Scientist: The site on this DUF5348 domain-containing protein from Bacillaceae is built from strands, with charged side chains lying among hydrophobic ones. How does a minibinder satisfy backbone, charges and greasy surface at once?

The target sequence is: MGDLLSLLTEYRHRQVVVNFYEEDELVARDGFFFDGIERSDGLLSFIKDGRIRWSIRLDDYPSYEIVHDFPRRYRFYGQHRAVELYFPS

The starting 70-residue binder is: NSGDVDESVRLRKLPDGRYRIEGRIISGAIEITLDLILDPDEVSEAETRRIFFQAIDLFEALAEILAAAQ

Structure prediction before any mutation:
């Protein structure tokens, strides 16, 4: 998890797109900018202007995968749910 | 006056069986919203999902326009 934090921090000040899946169906998409990433109290959080803009509870998504597509995708897997991050250029 | 743009689009099933598509985009002082409630007796689930993807495409395009406008 620490290596993931370092990897995602390299995308600071870029747009991140977050896709939310339930039962393998897309149910939501968010797009936003961030200037920091924190891991605290079981949350992985994207920070913008000193505030948490978006977070994921790591216990709800016990595994992750880095998919080496173009662009690279970071997928988090929970029970019947998934969250995918990517950083469009 | 920031080039930063926040956008979101969501599809939810309501307790009464209807579907709600919500979109929101915020760019500085500008806020644009979309809120559609669709009845499966009038609009099929397949059509509801098509509208959801159209809303995603629309808000993505709006975010690009707003980001470029600064």
């Amino acid at each position: 998890m620490g290596d993931l934090l370092s990897l995602l921090t390299e995308y600071r000040h870029r747009q991140v797109v977050v896709n939310f899946y339930e039962e393998d169906e897309l149910v939501a998409r968010d797009g936003f900018f961030f200037d920091g990433i924190e891991r605290s109290d079981g949350l992985l959080s994207f920070i913008k202007d000193g505030r948490i803009r978006w977070s994921i509870r790591l216990d709800d998504y016990p595994s992750y995968e880095i998919v080496h597509d173009f662009p690279r995708r970071y997928r988090f897997y929970g029970q019947h749910r998934a969250v995918e991050l990517y950083f469009p250029s | 006056n920031s080039g930063d743009v926040d956008e979101s689009v969501r599809l939810r099933k309501l307790p009464d069986g209807r579907y709600r598509i919500e979109g929101r985009i915020i760019s500085g002082a500008i806020e644009i919203t979309l809120d559609l409630i669709l009845d499966p007796d009038e609009v099929s689930e397949a059509e509801t999902r098509r509208i959801f993807f159209q809303a995603i495409d629309l808000f993505e395009a709006l975010a690009e326009i707003l980001a470029a406008a600064q």

Colleague: Its first strand pairs with the target's backbone at Val27, Arg29 and Gly31, while a loop and a helix add side-chain contacts. Every structure and binding effect here is a computed, presumably reasonable guess, and none is measured.

Scientist: With that binder as the parent sequence, what does F52Y do? Its helix residue Phe52 rests on the target's Leu26 and Val27.

Colleague: Predicted binding is greatly reduced. No reliable bound arrangement emerges, so I can only infer that the added hydroxyl is hard to accommodate against those hydrophobic residues.

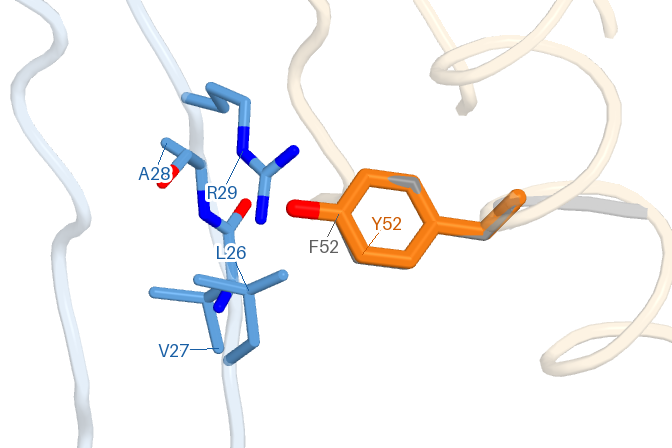
F52Y overlaid on the parent's pose, with the old side chain gray, the new one orange, and target Leu26, Val27, Ala28 and Arg29 blue. These views use one predicted model apiece and draw its polar contacts as dashes; only those that persist from model to model count as bonds in the text.

Scientist: What about E7R+R10S in the strand? Glu7 lies against target Gly31 and pairs with its backbone, while Arg10 touches target Ala28 and forms a salt bridge with Asp30.

Colleague: Predicted binding is essentially unchanged, so the parent sequence stays. Arg7 keeps the Gly31 contacts and hydrogen-bonds to target Gln15; Ser10 still touches Ala28 but loses the bridge. Either these changes matter little or they cancel.

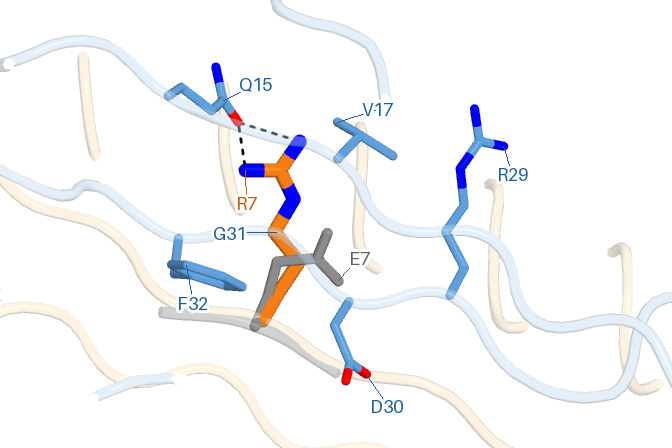
E7R among target Gln15, Arg29, Asp30 and Gly31.

Scientist: In the binder's loop, Val5 only grazes target Gly31, Phe32 and Phe33. How does V5T fare?

Colleague: It is predicted to bind about equally well and is not kept. Thr5 brushes the same residues plus target Gln15. A similarly shaped side chain with such light contact probably changes little.

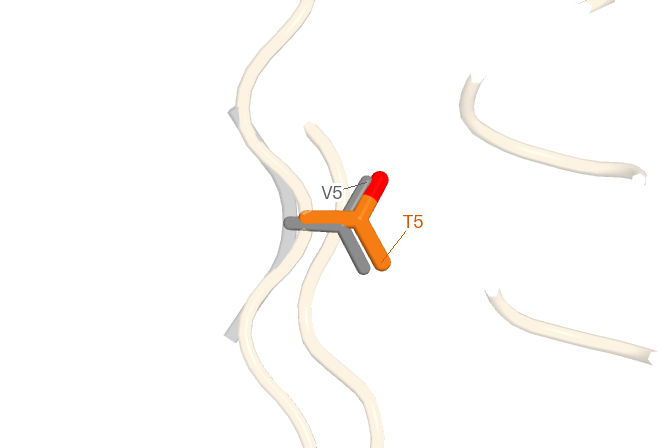
V5T, with no target residue near enough to draw.

Scientist: And F52K+E60D? Binder Phe52 covers target Leu26 and Val27, and binder Glu60 pairs with the charge of target Arg29.

Colleague: That design is predicted to bind worse. Lys52 forms a salt bridge with target Glu25 and a hydrogen bond to Leu26's backbone, while Asp60 keeps the Arg29 bridge. Despite some gains elsewhere, binder Arg49 loses its packing against Glu25 and its bond to Leu26, and binder Phe53 comes off Leu26. Lysine may be competing with Arg49, though the two edits cannot be separated.

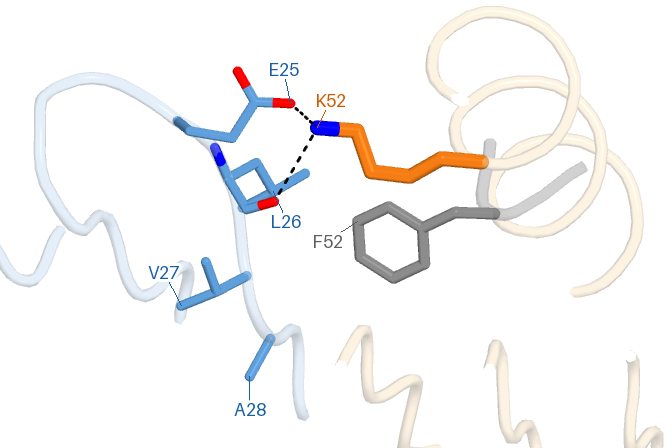
F52K beside target Glu25, Leu26, Val27 and Ala28.

Scientist: What happens with V9E+R10W? Val9 pairs with the backbone of target Arg29, and Arg10 meets target Ala28 and Asp30.

Colleague: The pair is computed to be highly unfavorable. With no dependable complex, contacts cannot explain it. The new charge, the bulky ring or both might disturb the strand pairing.

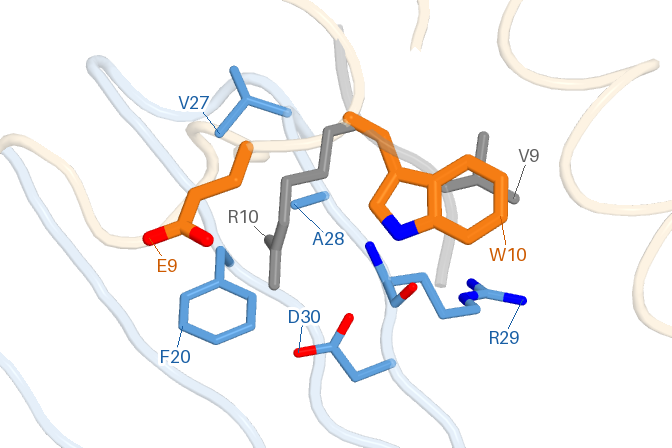
V9E+R10W overlaid on the parent's pose, near target Phe20, Ala28, Arg29 and Asp30.

Scientist: E7I+V9R changes the residues whose backbones pair with target Gly31 and Arg29. What follows?

Colleague: It is predicted to weaken binding sharply. Both backbone pairings survive, but Ile7 no longer packs against Gly31, and Arg9 presses against target Arg29. Repulsion between positive charges is a plausible cause, although the isoleucine may contribute.

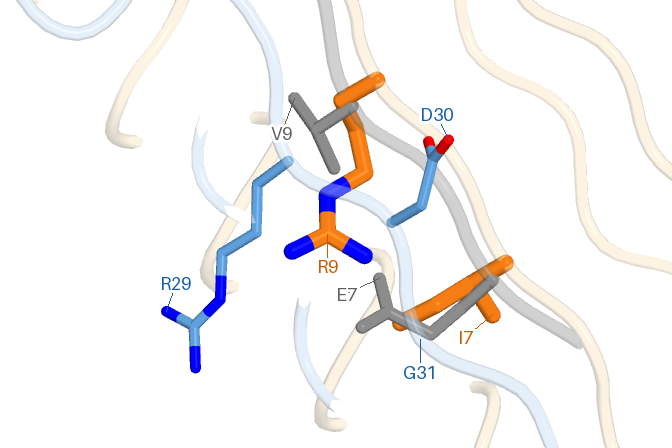
E7I+V9R opposite target Arg29, Asp30 and Gly31.

Scientist: On the binder's helix, Arg49 lies along target Glu25, forms a salt bridge with it and hydrogen-bonds to Leu26's backbone. What does R49H do?

Colleague: Predicted binding is reduced. His49 makes only a hydrogen bond to Glu25. Shorter and mostly neutral, histidine probably cannot serve both the acid and the neighboring backbone.

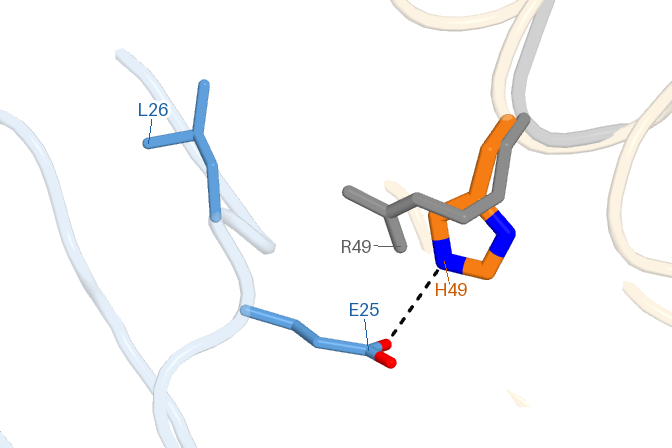
R49H with target Glu25 and Leu26.

Scientist: How about I56V, where the binder's Ile56 leans on target Arg29?

Colleague: This edit is computed to be unfavorable. Val56 scarcely reaches Arg29. Arginine's hydrocarbon stem is a packing surface, and losing one carbon seems enough to loosen the fit against it.

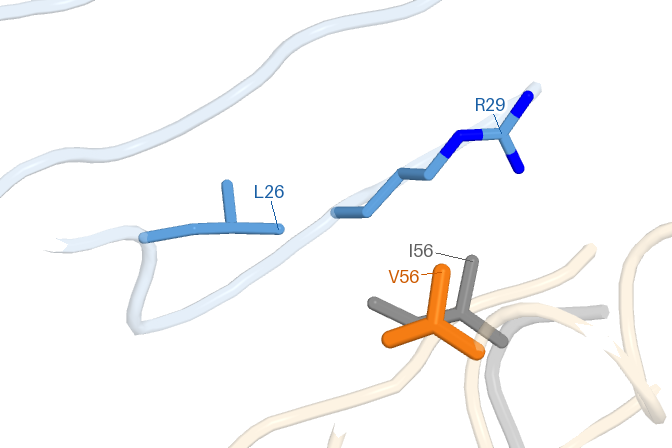
I56V near target Leu26 and Arg29.

Scientist: Binder Asp6 sits against target Arg53 in a salt bridge. What comes of D6H?

Colleague: There is no real change in predicted binding, so the starting binder remains the parent sequence. His6 leaves Arg53 and settles against target Phe32, and that packing may make up for the lost charge pair.

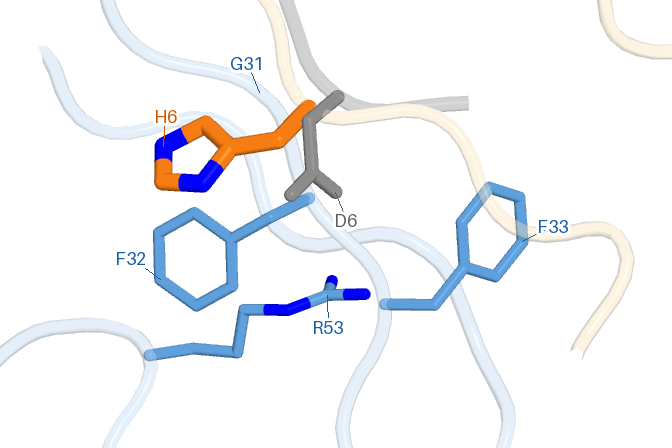
D6H with target Gly31, Phe32, Phe33 and Arg53.

Scientist: What about A63S+A67Q? Neither helix alanine has a steady contact with the target.

Colleague: Predicted binding is improved, and this design becomes the parent sequence. Ser63 lightly touches target Gln15, and Gln67 lies against target Phe33. The helix appears to engage more of the site, but neither edit can be credited alone.

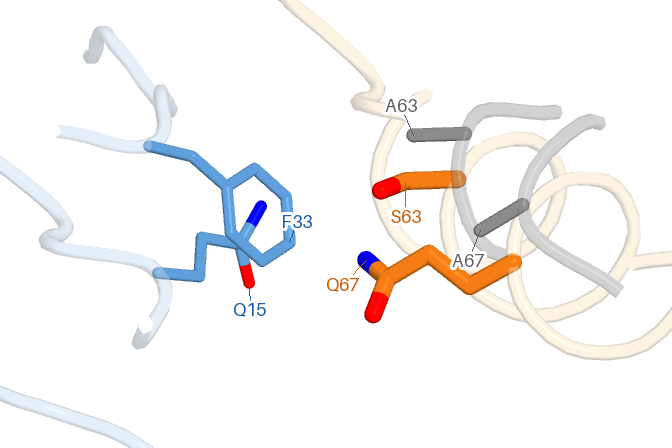
A63S+A67Q facing target Gln15 and Phe33.

Scientist: In the binder's loop, Asp4 touches target Phe33 and forms a salt bridge with Lys48. Does D4E matter?

Colleague: It leaves predicted binding about where it was and is not adopted. Glu4 keeps both contacts, although binder Gln67 loses its packing against Phe33. Either length of acid seems to serve.

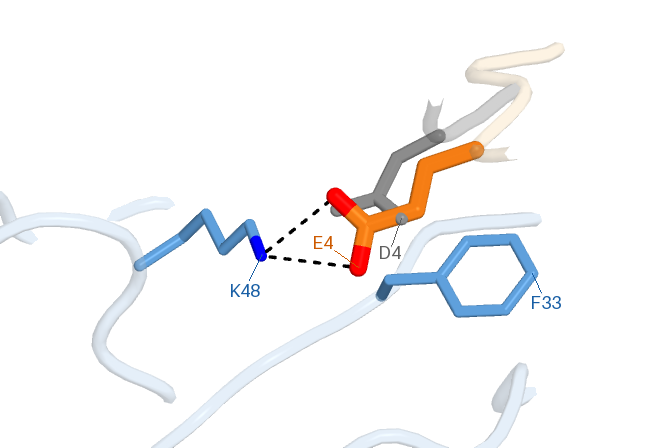
D4E beside target Phe33 and Lys48.

Scientist: And E7D+R49K? Glu7 meets target Gly31, while Arg49 holds target Glu25 and the Leu26 backbone.

Colleague: Together they are predicted to weaken binding. Asp7 keeps the backbone pairing and trades its Gly31 packing for another hydrogen bond. Lys49 retains the salt bridge but loses the packing and the backbone bond. Both charges are preserved, which suggests that shape matters at one position or both.

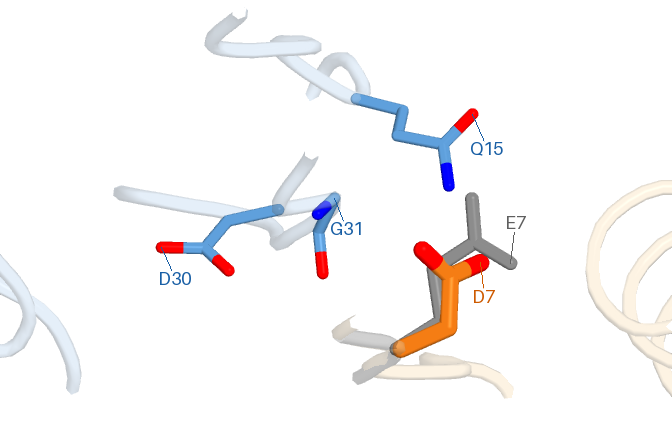
E7D near target Gln15, Asp30 and Gly31.

Scientist: What does E7Y do alone, replacing that same glutamate against target Gly31?

Colleague: The design is predicted to bind better and takes over as the parent sequence. Tyr7 keeps the backbone pairing and spreads over target Asp30 as well as Gly31. Binder Asp6 gains contact with target Phe32, while binder Ser8 loses a hydrogen bond to Asp30. The ring's broader surface probably helps, and removing a negative charge near Asp30 may too.

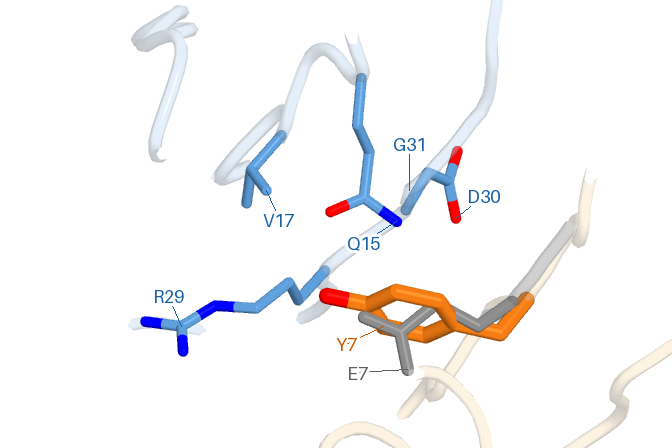
E7Y among target Gln15, Val17, Asp30 and Gly31.

Scientist: Binder Val5 now skims target Gln15, Gly31, Phe32 and Phe33. How does V5P fare?

Colleague: It is computed to be favorable and joins the parent sequence. Pro5 sits against Phe33, which valine and threonine only brush. Proline often packs well on aromatic rings, and it may also steady the loop.

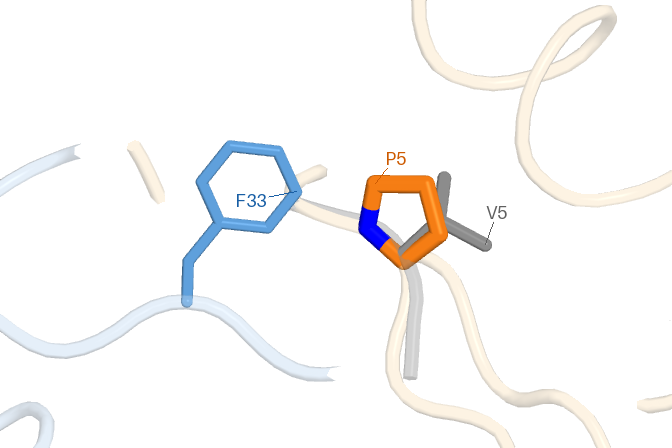
V5P next to target Phe33.

Scientist: What about R49I+I56W? Arg49 engages target Glu25 and Leu26, and Ile56 rests on target Arg29.

Colleague: That design is predicted to bind far worse, and its placement is too uncertain to read contacts from. Isoleucine cannot make arginine's polar bonds, and tryptophan may crowd Arg29, but either explanation is an inference.

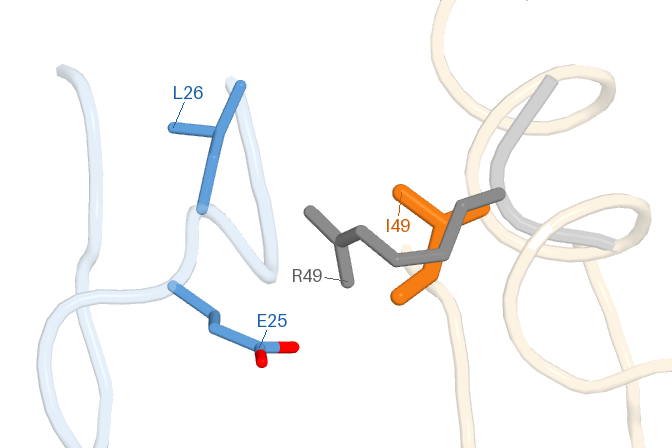
R49I overlaid on the parent's pose, beside target Glu25 and Leu26.

Scientist: And R10F, given that Arg10 touches target Ala28 and bridges to Asp30?

Colleague: Predicted binding is effectively unchanged, so the parent sequence keeps Arg10. Phe10 retains the Ala28 contact without the salt bridge. As with the serine design, this suggests that the bridge is dispensable.

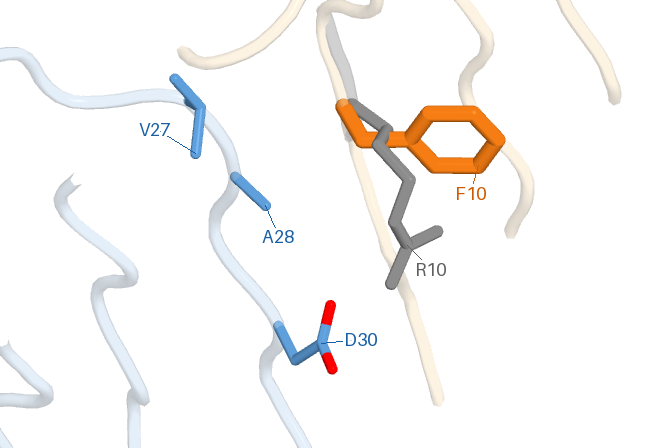
R10F with target Val27, Ala28 and Asp30.

Scientist: Which design comes out best overall?

Colleague: The one carrying V5P+E7Y+A63S+A67Q: NSGDPDYSVRLRKLPDGRYRIEGRIISGAIEITLDLILDPDEVSEAETRRIFFQAIDLFEALSEILQAAQ

It is predicted to bind far better than the starting binder. Its confidently modelled interface keeps the original strand pairing, with binder Pro5 and Gln67 against target Phe33, binder Tyr7 over target Asp30 and Gly31, and binder Ser63 now hydrogen-bonded to target Gln15.

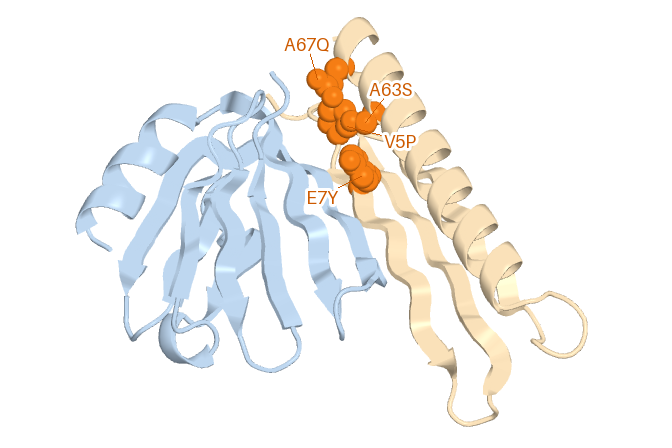
The whole final complex, with the target pale blue, the binder pale orange, and side chains that differ from the start as orange spheres.

Scientist: So what does this target want from a binder?

Colleague: The predictions favor a strand whose positions 7, 9 and 11 pair with the backbone of target Gly31, Arg29 and Val27, backed by a closely fitted helix. On that helix they favor arginine at 49 for target Glu25 and the Leu26 backbone, phenylalanine at 52 over Leu26 and Val27, and isoleucine at 56 against Arg29. Binder Phe53 and Glu60 also make contact, though no design isolates their value.

The predicted gains come from added contact around target Gly31 and Phe33: tyrosine at binder position 7, proline at 5, and serine at 63 together with glutamine at 67. Binder positions 6 and 10 can give up their salt bridges, and position 4 accepts either acid.

The predictions argue against adding a hydroxyl at binder position 52 or shortening the side chains at 49 and 56. Charged residues at 9 or 52 also look risky, although that evidence comes only from paired edits.